This document concerns the CHRD domain-containing protein from Deinococcus and a 90-residue minibinder against it.

Target sequence: MMKRNVVLGVVAASVLSACTMMGQPRTLAFKHNPTPADPMAAGTAMVMTKADGMVTTTLTLTGLTPGKTYASHYHAFGPDSNTDPCASNGPVTVGFPPFTADASGRGTTSVTNEMAKIAGDLGAYINVHHGDALSVVPVCAPIKMTKG

Starting binder sequence: ETLAELFEEAVREALETGDPSAVFRRLARRPGPGEAARARGRAILVNVLIEARRDPELRRALRRVRRRARRSRRLRRFLRAVAREYREAR

Co-folded model of the target and the binder:
């Protein structure tokens, strides 16, 4: 197996590496912060690593304020915690396109970027902010990621 | 077309017309009424500032924009508000 992988492995390891790097999508839940803002806000982040190593992340949110514009950002995990990404005060790394909640309080946004730009060594987290008051952060999704 | 190119086009149009809403329209792609359009425009420009930490071409574009914006008090005020919100995004 290993010696076959070394010789055919230039082509086969490239194919196998591409298949293994196209991992299953990860769906991660948003947790509500201790704030009265948007008390019913909830949702998921679906994280897909593509064969080329780019990462596409799609947010699907419910319980938002209809008609309100939201901003969302990745932050690197750390340094203020090594166990709770959402409490780790990491630097912002990658921003999502802003979105406006529809009449049902639903919103979605997506961003594609390199893993190395998204995450720190321990992973990342995603904050969703009010677009008119970025200090208001109703929900956060913790994401433990391995840097490639 | 890069984010730096879109940003420079938007600011050039705003300086030529005296109307900073051109920045919102170009970067938001879907200008809307009032407060929602302003929030989208600010959020997009915060994303530009995030990317500029890693993108020398975008940093050069931002320096050019800042120099051109010195002739417009309205645009300087807008860009200062964006910078403040960037710090708040942490």
């Amino acid at each position: 197996m290993m010696k076959r992988n070394v010789v055919l492995g230039v082509v086969a390891a490239s194919v196998l590496s591409a298949c293994t790097m196209m991992g299953q999508p990860r769906t991660l839940a948003f947790k509500h912060n201790p704030t009265p803002a948007d008390p019913m806000a909830a949702g998921t982040a679906m994280v897909m690593t593509k064969a080329d190593g780019m990462v596409t992340t799609t947010l699907t949110l419910t319980g938002l304020t209809p008609g309100k514009t939201y901003a969302s950002h990745y932050h690197a995990f750390g340094p203020d915690s090594n166990t709770d990404p959402c409490a780790s005060n990491g630097p912002v790394t990658v921003g999502f396109p802003p979105f406006t909640a529809d009449a049902s309080g639903r919103g979605t946004t997506s961003v594609t970027n390199e893993m190395a730009k998204i995450a720190g060594d321990l992973g990342a987290y995603i904050n969703v902010h009010h677009g008119d008051a970025l200090s208001v952060v109703p929900v956060c999704a913790p994401i433990k990621m391995t840097k490639g | 077309e890069t984010l730096a190119e879109l940003f420079e086009e938007a600011v050039r149009e705003a300086l030529e017309t005296g109307d900073p809403s051109a920045v919102f329209r170009r970067l938001a792609r879907r200008p809307g009424p009032g407060e929602a359009a302003r929030a989208r425009g600010r959020a997009i420009l915060v994303n530009v500032l995030i990317e500029a930490r890693r993108d020398p071409e975008l940093r050069r574009a931002l320096r050019r924009v800042r120099r051109r914006a010195r002739r417009s008090r309205r645009l300087r005020r807008f860009l200062r508000a964006v910078a403040r919100e960037y710090r708040e995004a942490r």

Every structure and every outcome described here is computed, not measured in a laboratory.

**Round 1: positions 39 and 40**

The first swaps, made on the starting design, are A to D at position 39 and R to F at position 40. The pair is level with the template in silico, so the starting design stays. Both residues sit on the binder's helix 3. A39 rests against the target's T69 and G131; D39 keeps those contacts and adds D132, but brings a negative charge close to that negative residue. R40 lies against the target's P98, and F40 covers T69 as well. The extra contact may be offset by the charge repulsion at D132.

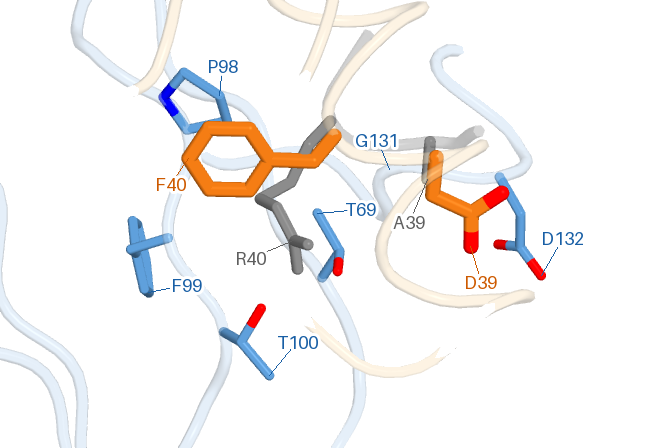
Close-up of A39D and R40F, with the old side chains in gray, the new ones in orange and the target's T69, P98, F99, T100, G131 and D132 in blue. Dashes in these pictures mark polar contacts in a single prediction; the discussion ignores those that don't recur across predictions.

**Round 2: positions 39 and 89**

The swaps are A to L at position 39 and A to L at position 89. Together they are more likely to bind, by the model, and both carry forward into the template. On helix 3, L39 holds the old contacts with the target's T69 and G131 and reaches D132 without adding a charge. On helix 5, A89 makes only marginal contact, whereas L89 lies firmly against H73, V92 and L134. A plausible reason is that the larger nonpolar side chains bury more surface, though the round does not separate the two.

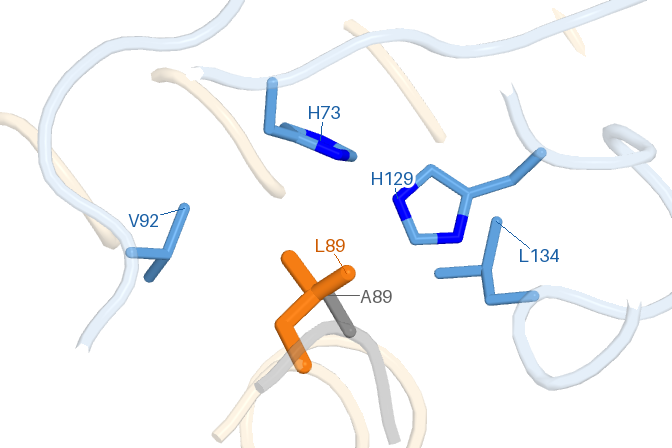
Close-up of A89L beside the target's H73, V92, H129 and L134.

**Round 3: positions 54 and 90**

Here R becomes Q at position 54 and at position 90. The calculation scores the result no differently from the template, which is kept. R54, on helix 3, has a side-chain hydrogen bond to the backbone of the target's T93 and lies along K117, another positive residue. Q54 keeps only the contact with K117. Losing the hydrogen bond may be balanced by relief from the like charge. At the binder's C-terminal end, residue 90 has only slight contact with the target before and after.

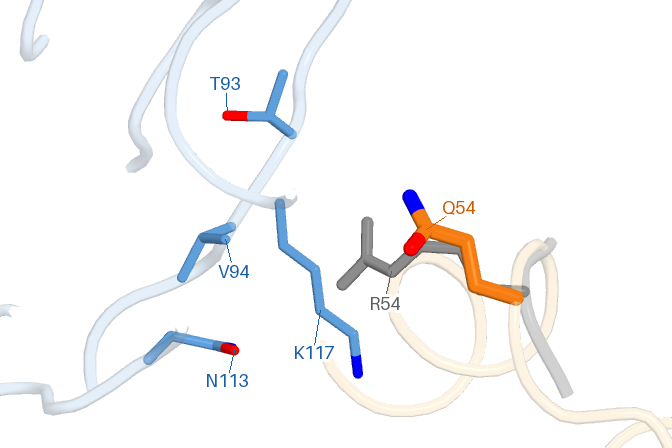
Close-up of R54Q beside the target's T93, V94, N113 and K117.

**Round 4: positions 50 and 89**

I to K at position 50 joins L to M at position 89. The pair is strongly disfavored by the calculation, and the template stands. In the template, I50 on helix 3 lies against the target's V92, and L89 on helix 5 covers H73, V92 and L134. The variant has no reliable predicted placement on the target, so its new contacts cannot be read. Putting a charged lysine where isoleucine met a nonpolar valine is a likely problem, but the part played by M89 is unresolved.

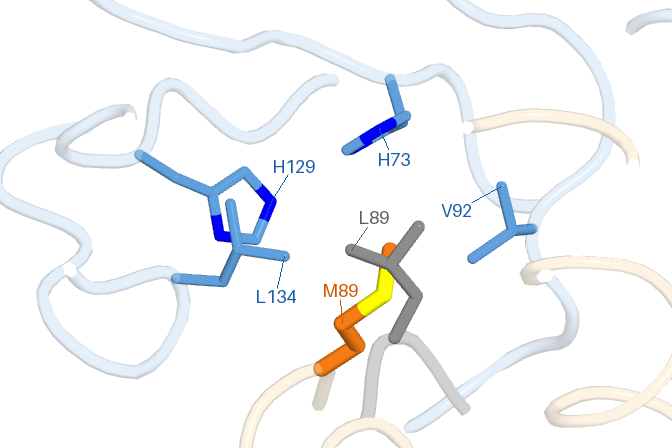
Close-up of L89M beside the target's H73, V92, H129 and L134.

**Round 5: positions 47 and 90**

The swaps are N to Y at position 47 and R to Y at position 90. This variant falls far behind the template in silico and is not carried forward. N47, midway along helix 3, nestles against the target's G95, and its side chain hydrogen-bonds to the backbone of F96. With Y47 and Y90 the model no longer settles on a trustworthy complex. Tyrosine is much bulkier than asparagine, which may not suit this close contact, although Y90 changed at the same time.

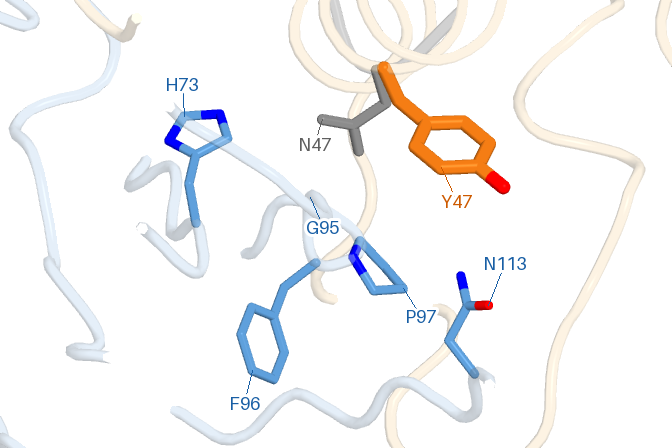
Close-up of N47Y, laid onto the earlier design's pose, with the target's H73, G95, F96, P97 and N113.

**Round 6: positions 47 and 53**

N to K at position 47 is paired with R to Q at position 53. By the model, this version is far less likely to bind, and the template remains. N47 again stands to lose its contact with the target's G95 and its hydrogen bond to the F96 backbone. R53, two helical turns further along, lies against V92 and hydrogen-bonds to its backbone. No dependable pose emerges for the variant. Lysine's longer, charged side chain may be a poor replacement for the compact asparagine, but Q53 cannot be cleared from this round alone.

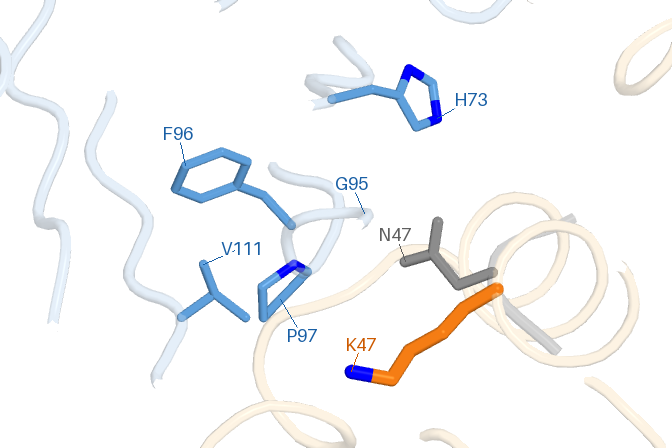
Close-up of N47K, laid onto the earlier design's pose, with the target's H73, G95, F96, P97 and V111.

**Round 7: positions 53 and 54**

Now R becomes Q at position 53 and T at position 54. The double swap outperforms the template in silico, and both changes are kept. Q53 retains the side-chain hydrogen bond to the backbone of the target's V92 while giving up the broader contact with that residue. T54 gives up the hydrogen bond to the T93 backbone and most of the contact with K117. Nearby, the binder's E51 forms a salt bridge with K117, and I50 also reaches H73 and V94. Removing positive charge beside K117 may favor its pairing with E51.

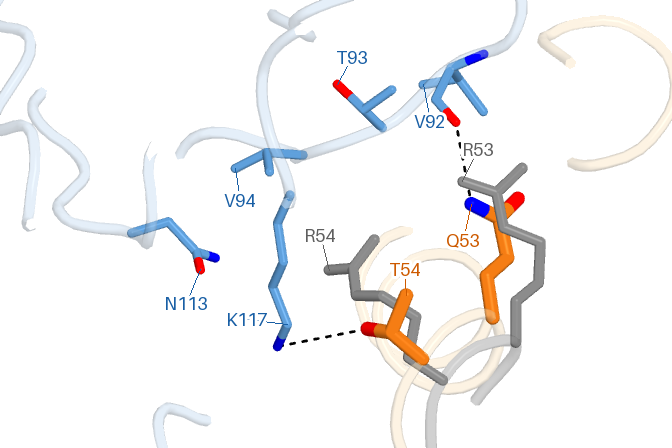
Close-up of R53Q and R54T beside the target's V92, T93, V94, N113 and K117.

**Round 8: positions 31 and 39**

The swaps are P to F at position 31 and L to A at position 39. The pair underperforms the template in silico and is set aside. Position 31 is in a binder loop with no steady target contact in either version. On helix 3, A39 still meets the target's T69 but loses G131 and D132. The backbone of R90 gains hydrogen bonds to H75 and N127, evidently without making up the difference. The smaller nonpolar surface at 39 may contribute, but F31 could also matter.

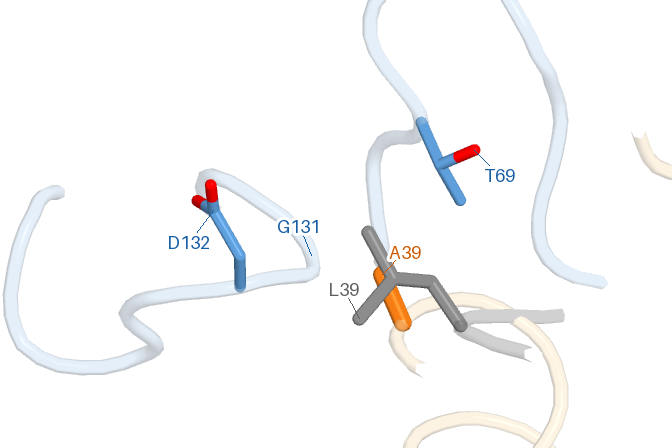
Close-up of L39A beside the target's T69, G131 and D132.

**Round 9: positions 40 and 47**

R to F at position 40 comes with N to T at position 47. The calculation disfavors this combination strongly, leaving the template unchanged. R40 lies against the target's P98 and hydrogen-bonds to T100; N47 holds G95 and the F96 backbone. The variant's placement is too uncertain to show what replaces them. Phenylalanine cannot make R40's side-chain hydrogen bond, and threonine lacks asparagine's amide group. Either loss could contribute.

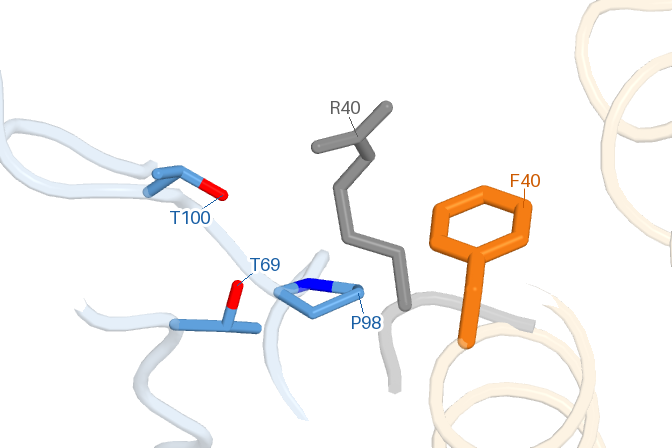
Close-up of R40F, laid onto the earlier design's pose, with the target's T69, P98 and T100.

**Round 10: positions 1 and 23**

The swaps are E to Q at position 1 and V to L at position 23. In silico they make no real difference, and the template is retained. Position 1 is at the binder's start and position 23 is on helix 2; neither has steady contact with the target before or after. That fits the flat result, since the swaps leave the interface chemistry essentially alone.

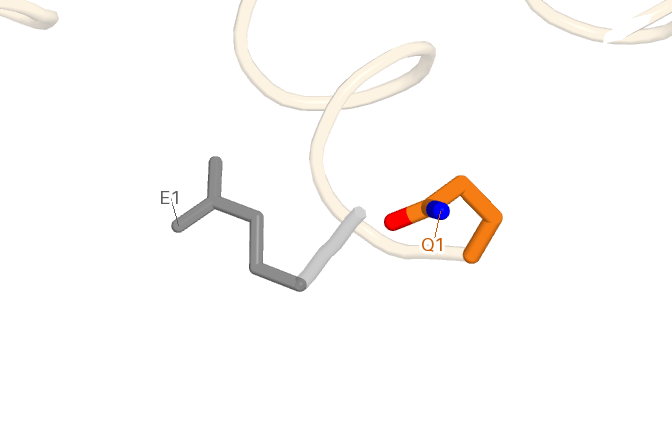
Close-up of E1Q, with the old binder laid onto the new pose and no target residue near enough to draw.

**Round 11: positions 3 and 43**

L to A at position 3 is tried with A to I at position 43. The outcome is a tie with the template by the calculation, so neither swap is adopted. Position 3, on helix 1, is away from the target. On helix 3, A43 rests on the target's P98, and I43 extends that contact to A71. Meanwhile the salt bridge between the binder's E51 and the target's K117 disappears. The added nonpolar contact may be offset by that loss.

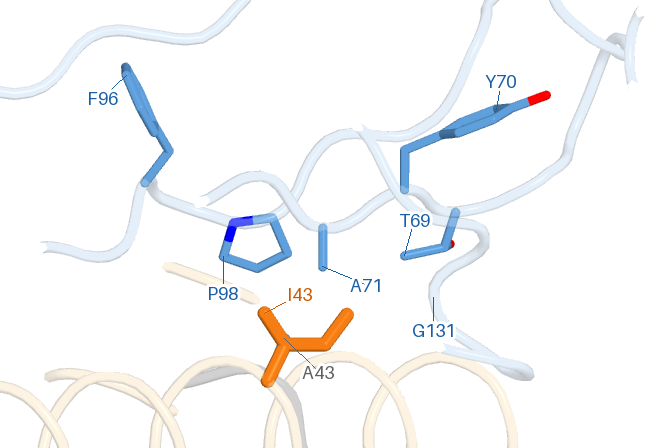
Close-up of A43I beside the target's T69, Y70, A71, F96, P98 and G131.

**Round 12: positions 53 and 90**

The swaps are Q to I at position 53 and R to W at position 90. This pair is far less likely to bind, by the model, and the template holds. Q53's side chain hydrogen-bonds to the backbone of the target's V92, while R90 only grazes G90 and V92. The variant yields no pose worth reading in detail. Isoleucine's nonpolar side chain cannot replace Q53's hydrogen bond, a likely cost, though the large W90 is a second suspect.

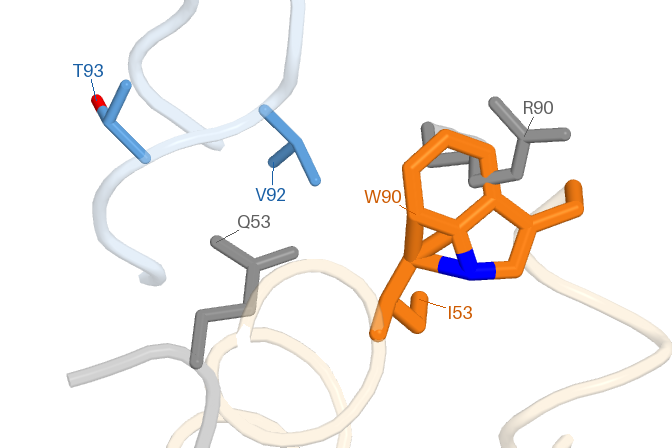
Close-up of Q53I and R90W, laid onto the earlier design's pose, with the target's V92 and T93.

**Round 13: positions 36 and 85**

A becomes L at position 36 and E becomes I at position 85. The calculation places the result far below the template, which stays in use. A36, on helix 3, lies lightly against the target's T69 and T100; E85, on helix 5, contacts L134. The model offers no firm placement for the variant. Leucine may be too large for the space alanine occupies, but the round cannot tell that apart from an effect of I85.

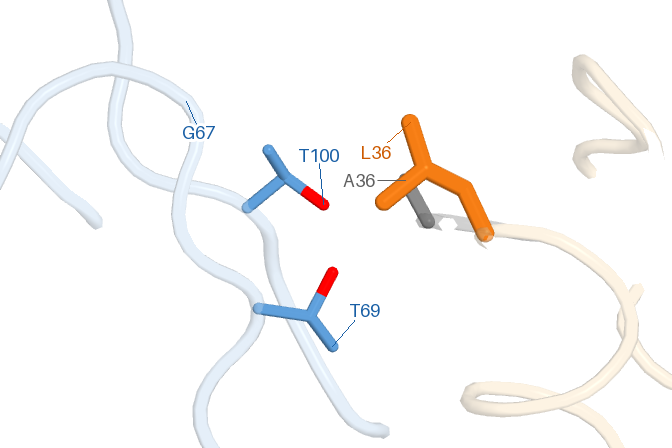
Close-up of A36L beside the target's G67, T69 and T100.

**Round 14: positions 57 and 89**

The swaps are E to Y at position 57 and L to F at position 89. Together they underperform badly in silico, and the template is kept. Position 57, on helix 4, has no steady target contact with either residue. L89 covers the target's H73 and V92, while F89 touches those two plus H75, H129 and L134. The contacts therefore do not explain the result: more of them appear, yet predicted binding is much poorer.

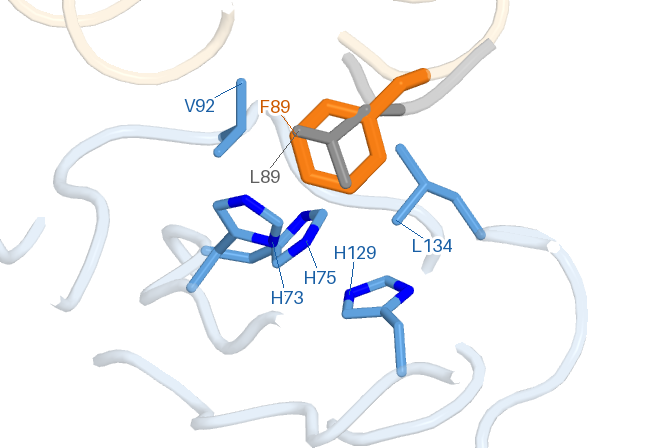
Close-up of L89F beside the target's H73, H75, V92, H129 and L134.

**Round 15: positions 40 and 44**

R to E at position 40 joins I to A at position 44. The pair is favored by the calculation over the template, and both swaps are carried forward. E40 keeps contact with the target's P98, adds F99, and hydrogen-bonds through its side chain to both T100 and the T100 backbone. A44 still rests on P98 despite its smaller size. Elsewhere, R29's side chain hydrogen-bonds to the T108 backbone, and A36 settles against T100. Polar E40 appears to suit T100, though the benefit cannot be divided between the swaps.

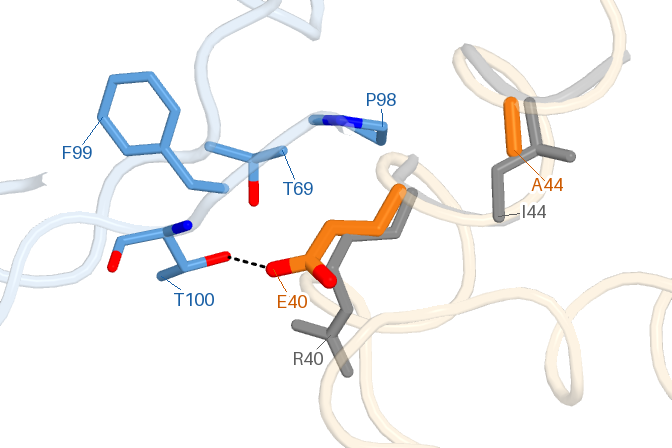
Close-up of R40E and I44A beside the target's T69, P98, F99 and T100.

**Round 16: positions 20 and 31**

The swaps are P to A at position 20 and P to F at position 31. By the model, this variant is much less likely to bind, so the template is unchanged. Neither position, one on helix 2 and the other in a loop, has steady target contact before or after. Still, R29 loses its hydrogen bond to the T108 backbone, A36 its contact with T100, and I50 its contact with H73. The swaps may act indirectly through the binder's shape, but the contacts do not show how.

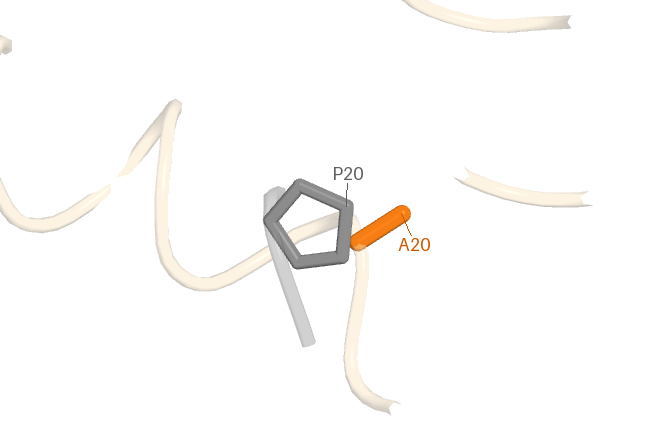
Close-up of P20A, with no target residue near enough to draw.

**The best design and what this target wants**

The best design is the template left by round 15. It carries A39L, R40E, I44A, R53Q, R54T and A89L, and is far more likely to bind than the starting design, by the model.

Final binder sequence: ETLAELFEEAVREALETGDPSAVFRRLARRPGPGEAARLEGRAALVNVLIEAQTDPELRRALRRVRRRARRSRRLRRFLRAVAREYRELR

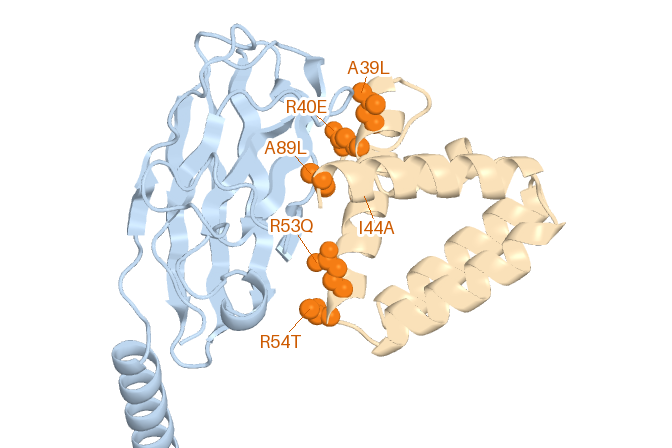
The whole final complex, with the target in pale blue, the binder in pale orange and the side chains that differ from the start as orange spheres.

The predictions favor a binder that lays helix 3 across the target's T69, V92 to T100 and G131 to D132, with helix 5 supporting it at H73, V92 and L134. Leucine suits positions 39 and 89, where nonpolar bulk covers the target. More bulk is not automatically better: F89 gains contacts but sits in a much poorer variant, and M89 also fares badly, each alongside another swap.

At position 47, asparagine is the safest choice. Tyrosine, lysine and threonine each appear in strongly disfavored pairs, so its contact with G95 and hydrogen bond to the F96 backbone look worth preserving. Position 50 favors a nonpolar residue, with the caution that lysine was tried only beside M89. Position 53 favors a polar side chain that can bond to the V92 backbone; glutamine does so in the best design, while isoleucine falls in a failed pair.

Near K117, the predictions favor E51 with uncharged T54, although the salt bridge alone does not settle the ranking. Near P98 and T100, they favor E40 with small alanines at 36, 43 and 44. I43 is merely neutral, and F40 is neutral in one pairing and strongly disfavored in another.

It is prudent to avoid aromatic residues at position 90 and to keep P31, since swaps there recur in poorer variants, but their partners leave the blame uncertain. E85 is also best kept until it is tested alone.